An arginine on a helix of the target, a bacterial transporter or one domain of it, sits where the heavy-chain and light-chain loops of an antibody Fv converge. Other basic side chains and a few nonpolar ones surround it. All structures and outcomes described here are computed predictions, and none has been tested experimentally.

Target sequence: MDTNKQPANRPALEGITLEMMVTQLSERIGWEAMGAAVPIRCFAHDPSIKSSLKFLRRTPWARAKVEELYLRVK

Starting Fv: VH: EVQLVQSGAEVKKPGSSVKVSCKASGGTFSKSEISWVRQAPGQGLEWMGVIDLDGGTADYAQKFQGRVTITADESTSTAYMELSSLRSEDTAVYYCARSLYTDWYYKEKYWGQGTLVTVSS VL: NFMLTQPHSVSESPGKTVTISCTRSSGGIRRYNVQWYQQRPGSAPTTVIYHASDRQSGVPDRFSGSIDSSSNSASLTISGLKTEDEADYYCQSYDADIYTFVFGGGTKLTVL

Numbering is sequential along each chain. The central arginine is target R58. Each mutant is built on and compared with the reference, the best design so far.

Heavy-chain S99E replaces a CDR-H3 serine that has no stable contact with the target. For this mutation, the predicted binding verdict is favorable. The glutamate forms a salt bridge with target R58, which probably outweighs the contacts lost elsewhere, including a salt bridge from heavy-chain D54 to target K50. This mutant becomes the reference.

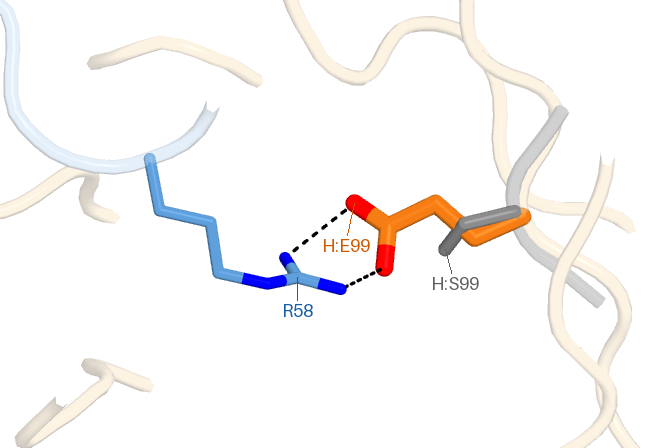
Heavy-chain S99E beside target R58, with the old side chain gray, the new one orange and the target blue. In every panel, a dashed line is a polar contact in that particular model; the text goes by what most predictions agree on, which may be fewer bonds.

Heavy-chain G55K changes a CDR-H2 glycine that only grazes target K50. With G55K in place, predicted binding is far weaker than for the reference. The lysine finds no lasting partner, and heavy-chain D54 loses its backbone hydrogen bond to K50, although heavy-chain E33 gains a salt bridge with target K54. Charge repulsion or the loss of glycine's flexibility may be responsible.

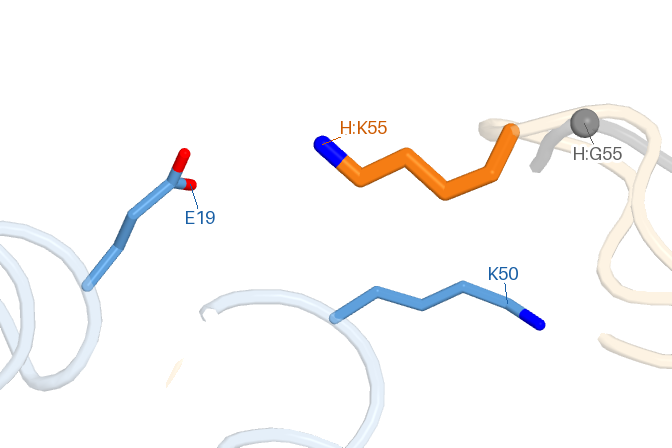
Heavy-chain G55K with target E19 and K50.

Heavy-chain T102H alters a CDR-H3 threonine that makes a backbone hydrogen bond to target R57. Relative to the reference, the mutant is predicted to reduce binding sharply. The histidine hardly reaches R57, while light-chain N33 and H51 gain hydrogen bonds to target N4. The larger ring may shift how the loop sits.

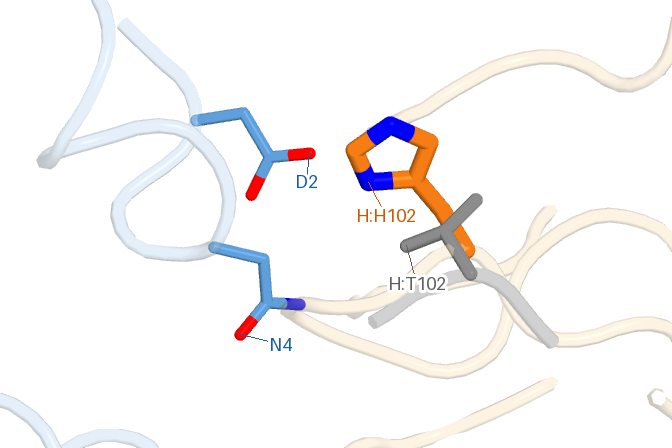
Heavy-chain T102H with target D2 and N4.

Heavy-chain D52Y is paired with light-chain Y94W. The CDR-H2 aspartate brushes target K50 and K54, and the CDR-L3 tyrosine rests against target R58. For this pair, the computed verdict is unfavorable. The new tyrosine lies against K54 and the tryptophan covers target F55 and R58, but heavy-chain D59 loses its salt bridge with K54 and heavy-chain D54 its backbone bond to K50. Added packing apparently fails to repay these losses, though neither mutation can be blamed alone.

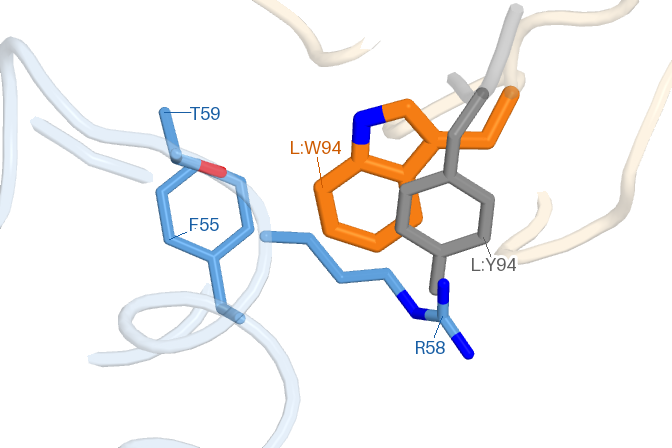
Light-chain Y94W with target F55, R58 and T59.

Heavy-chain D54M replaces the CDR-H2 aspartate that has a backbone hydrogen bond to target K50. With methionine in place, modelled binding is much weaker than for the reference. The bond persists, so the contacts do not explain the result. Removing a negative charge near the target's lysines is one possible cause.

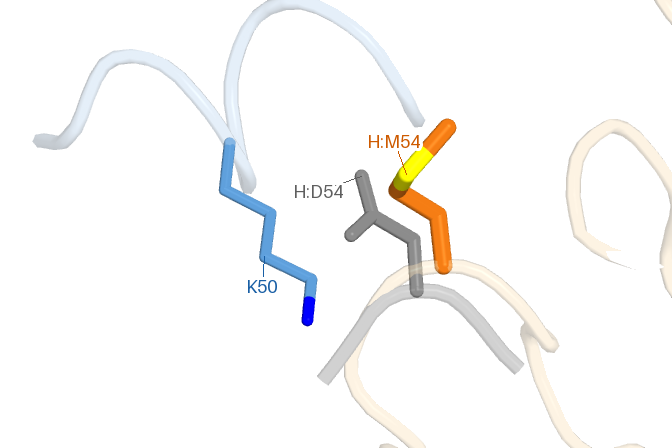
Heavy-chain D54M with target K50.

Heavy-chain Y106D removes a CDR-H3 ring that lies against target R57 and R58. Its predicted effect is to reduce binding greatly. The aspartate forms salt bridges with both arginines, but heavy-chain E99 loses its own with R58, and heavy-chain T102 and D103 lose hydrogen bonds. The ring seems to offer something that charge cannot replace.

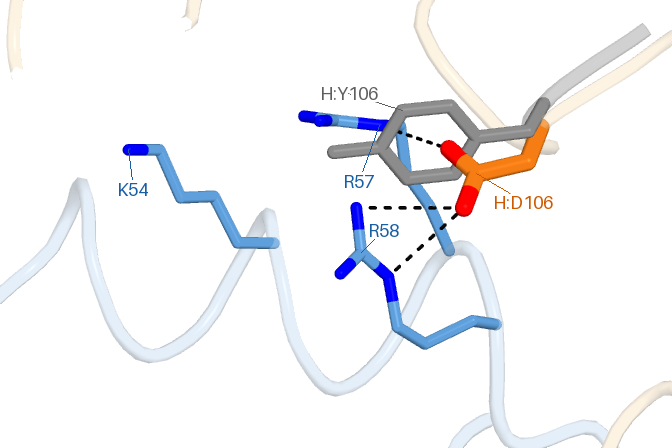
Heavy-chain Y106D with target K54, R57 and R58.

Heavy-chain Y101D changes another CDR-H3 tyrosine, this one resting on target R57. Here the predicted verdict is strongly unfavorable. The mutant cannot be placed reliably on the target, so its contacts are unknown. A short side chain may be unable to cover the arginine as tyrosine does.

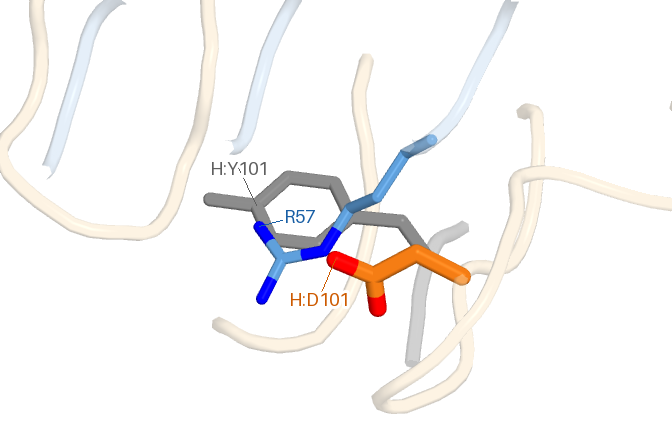
Heavy-chain Y101D with target R57.

Heavy-chain Y101R replaces the same tyrosine and comes with light-chain S53T, at a CDR-L2 serine without a stable target contact. With both in place, binding is predicted to be stronger than for the reference. The new arginine lies against target R57 despite their like charges, and the threonine has no steady partner. Heavy-chain D103 gains a salt bridge with R57 as heavy-chain T102 loses its backbone bond to it. A large, flat group at position 101 may suit R57, but the two mutations are not separated. Both are carried forward.

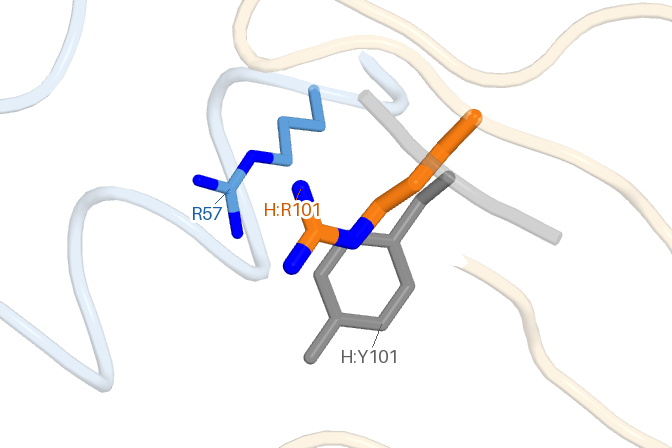
Heavy-chain Y101R with target R57.

Heavy-chain Y105P substitutes a CDR-H3 tyrosine that leans on target R63. Relative to the reference, the mutation is expected to reduce binding severely. No reliable bound arrangement emerges. Proline removes the aromatic ring and restricts the backbone, either of which could unsettle the loop.

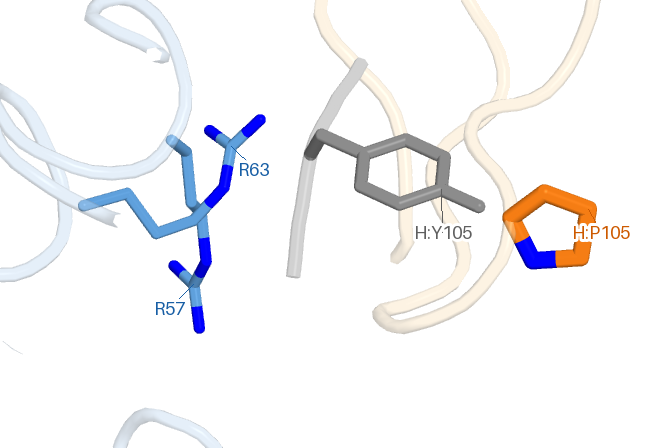
Heavy-chain Y105P, laid onto the earlier design's pose, with target R57 and R63.

Heavy-chain E99D and Y106D together change the glutamate paired with target R58 and the tyrosine spanning target R57 and R58. For the combination, the computed verdict is strongly unfavorable. D106 forms a salt bridge with R58, D99 has no stable contact, and heavy-chain D103 loses its hold on target L18. The earlier result for Y106D alone makes loss of the ring the likely cause.

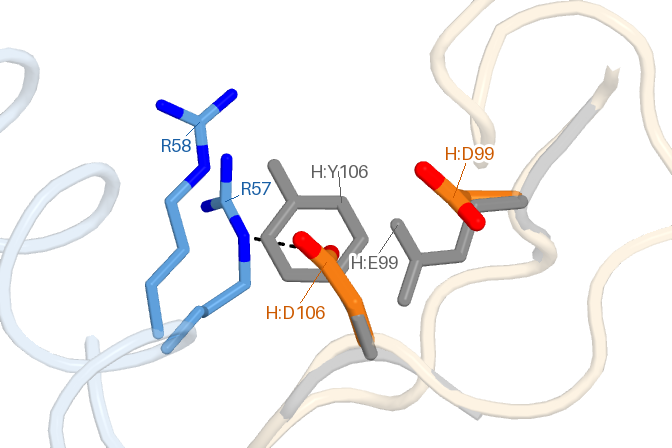
Heavy-chain Y106D and E99D with target R57 and R58, the old binder laid onto the new pose.

Heavy-chain E99D alone shortens the acid that pairs with target R58. With it in place, predicted binding is about the same as for the reference. Aspartate keeps the salt bridge, suggesting that either acid serves while heavy-chain Y106 is present. The reference retains glutamate.

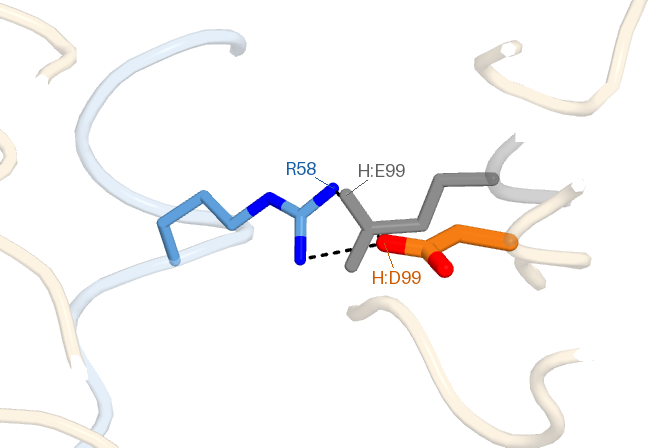
Heavy-chain E99D with target R58.

Heavy-chain Y106Q puts a neutral amide in place of the ring against target R57 and R58. The modelled effect is a large reduction in binding. Glutamine still touches both arginines, but packing is lost between heavy-chain Y105 and target R63 and between light-chain Y99 and target K54. Since both aspartate and glutamine fare poorly, the tyrosine probably helps organize the surrounding interface.

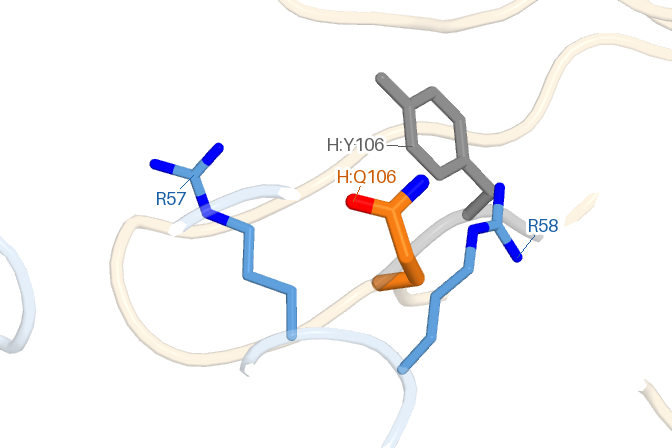
Heavy-chain Y106Q with target R57 and R58.

Heavy-chain D103E is combined with light-chain Y94F. The CDR-H3 aspartate touches target T17 and L18, hydrogen-bonds to the backbone of target L18 and E19, and pairs with target R57. The tyrosine rests on target R58. For this pair, the predicted verdict is neutral. Both replacements preserve those contacts, as might be expected of conservative changes, although heavy-chain W104 loses packing against target R63 and E67. Neither mutation is kept.

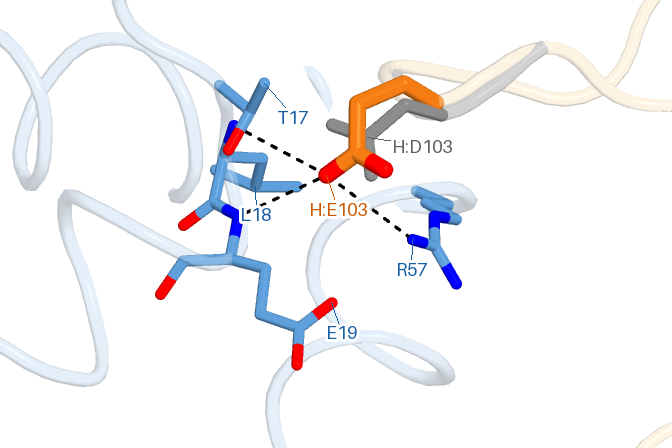
Heavy-chain D103E with target T17, L18, E19 and R57.

Heavy-chain W104D replaces a CDR-H3 tryptophan that contacts target T17, L18, M21, R63 and E67 and makes a backbone hydrogen bond to R63. With W104D in place, computed binding is stronger than for the reference. The aspartate keeps that bond and the L18 contact and adds a salt bridge with target R57. Heavy-chain D103 gives up L18 but is no longer close to the like charge of target E19, and light-chain R31 gains a backbone hydrogen bond to target W61. Better charge matching plausibly outweighs the lost bulk, and this mutant becomes the reference.

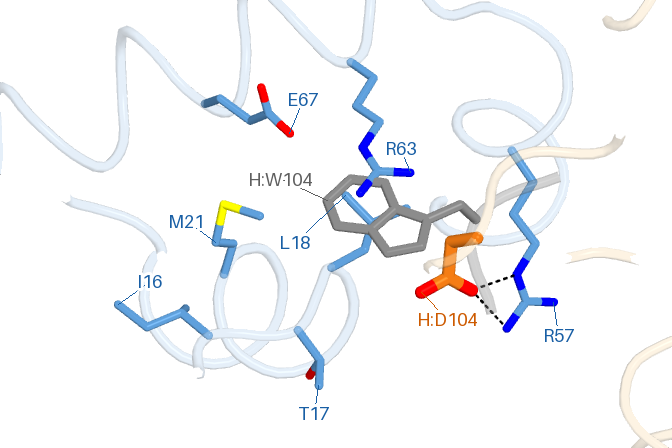
Heavy-chain W104D with target I16, T17, L18, M21, R57, R63 and E67.

Light-chain F101Y adds a hydroxyl to a CDR-L3 ring that sits against target R58. Relative to the reference, it is predicted to reduce binding greatly. The tyrosine hydrogen-bonds to R58 instead of packing against it, light-chain Y99 loses its own hydrogen bond to R58, and heavy-chain D104 loses contact with target L18. The hydroxyl may disturb an already close fit around the arginine.

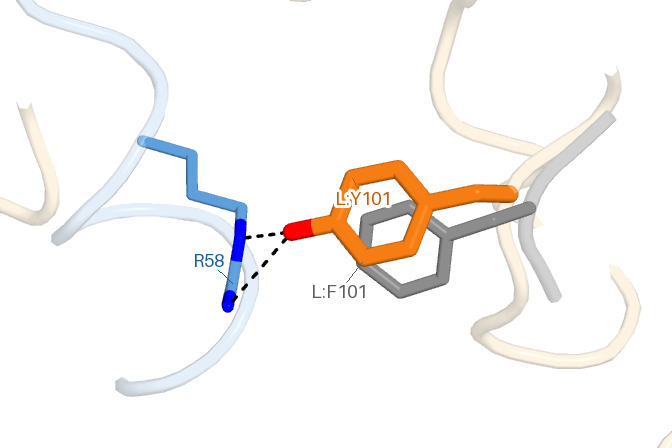
Light-chain F101Y with target R58, the old binder laid onto the new pose.

The best design overall carries heavy-chain S99E, Y101R and W104D with light-chain S53T. It is predicted to bind far better than the starting Fv, and its interface is modelled with confidence.

Final Fv: VH: EVQLVQSGAEVKKPGSSVKVSCKASGGTFSKSEISWVRQAPGQGLEWMGVIDLDGGTADYAQKFQGRVTITADESTSTAYMELSSLRSEDTAVYYCARELRTDDYYKEKYWGQGTLVTVSS VL: NFMLTQPHSVSESPGKTVTISCTRSSGGIRRYNVQWYQQRPGSAPTTVIYHATDRQSGVPDRFSGSIDSSSNSASLTISGLKTEDEADYYCQSYDADIYTFVFGGGTKLTVL

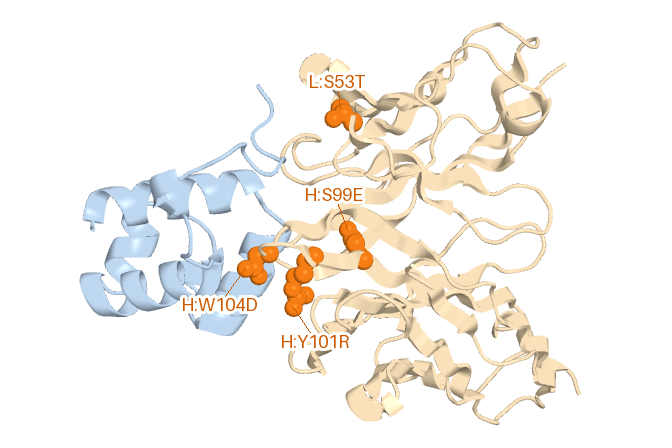
The final complex, with the target pale blue, the binder pale orange and the side chains that differ from the start as orange spheres.

The predictions favor a binder that meets target R57 and R58 with both acids and flat side chains. R58 pairs with heavy-chain E33 and an acid of either length at heavy-chain position 99, and is enclosed by heavy-chain Y106 and light-chain Y94, Y99 and F101. R57 pairs with heavy-chain D52 and D104 and lies against heavy-chain Y106 and an arginine or tyrosine at heavy-chain position 101. Further out, heavy-chain D59 pairs with target K54, heavy-chain Y105 covers target P60 and R63, and light-chain T53 and D54 reach target K5.

Negative charge is favored only in particular places. On the heavy chain, acids are predicted to help at positions 99 and 104 and to be worth keeping at 54, but to harm binding at 101 and 106. The predictions also argue against heavy-chain lysine at 55, histidine at 102, proline at 105 and glutamine at 106, and against adding a hydroxyl to light-chain F101.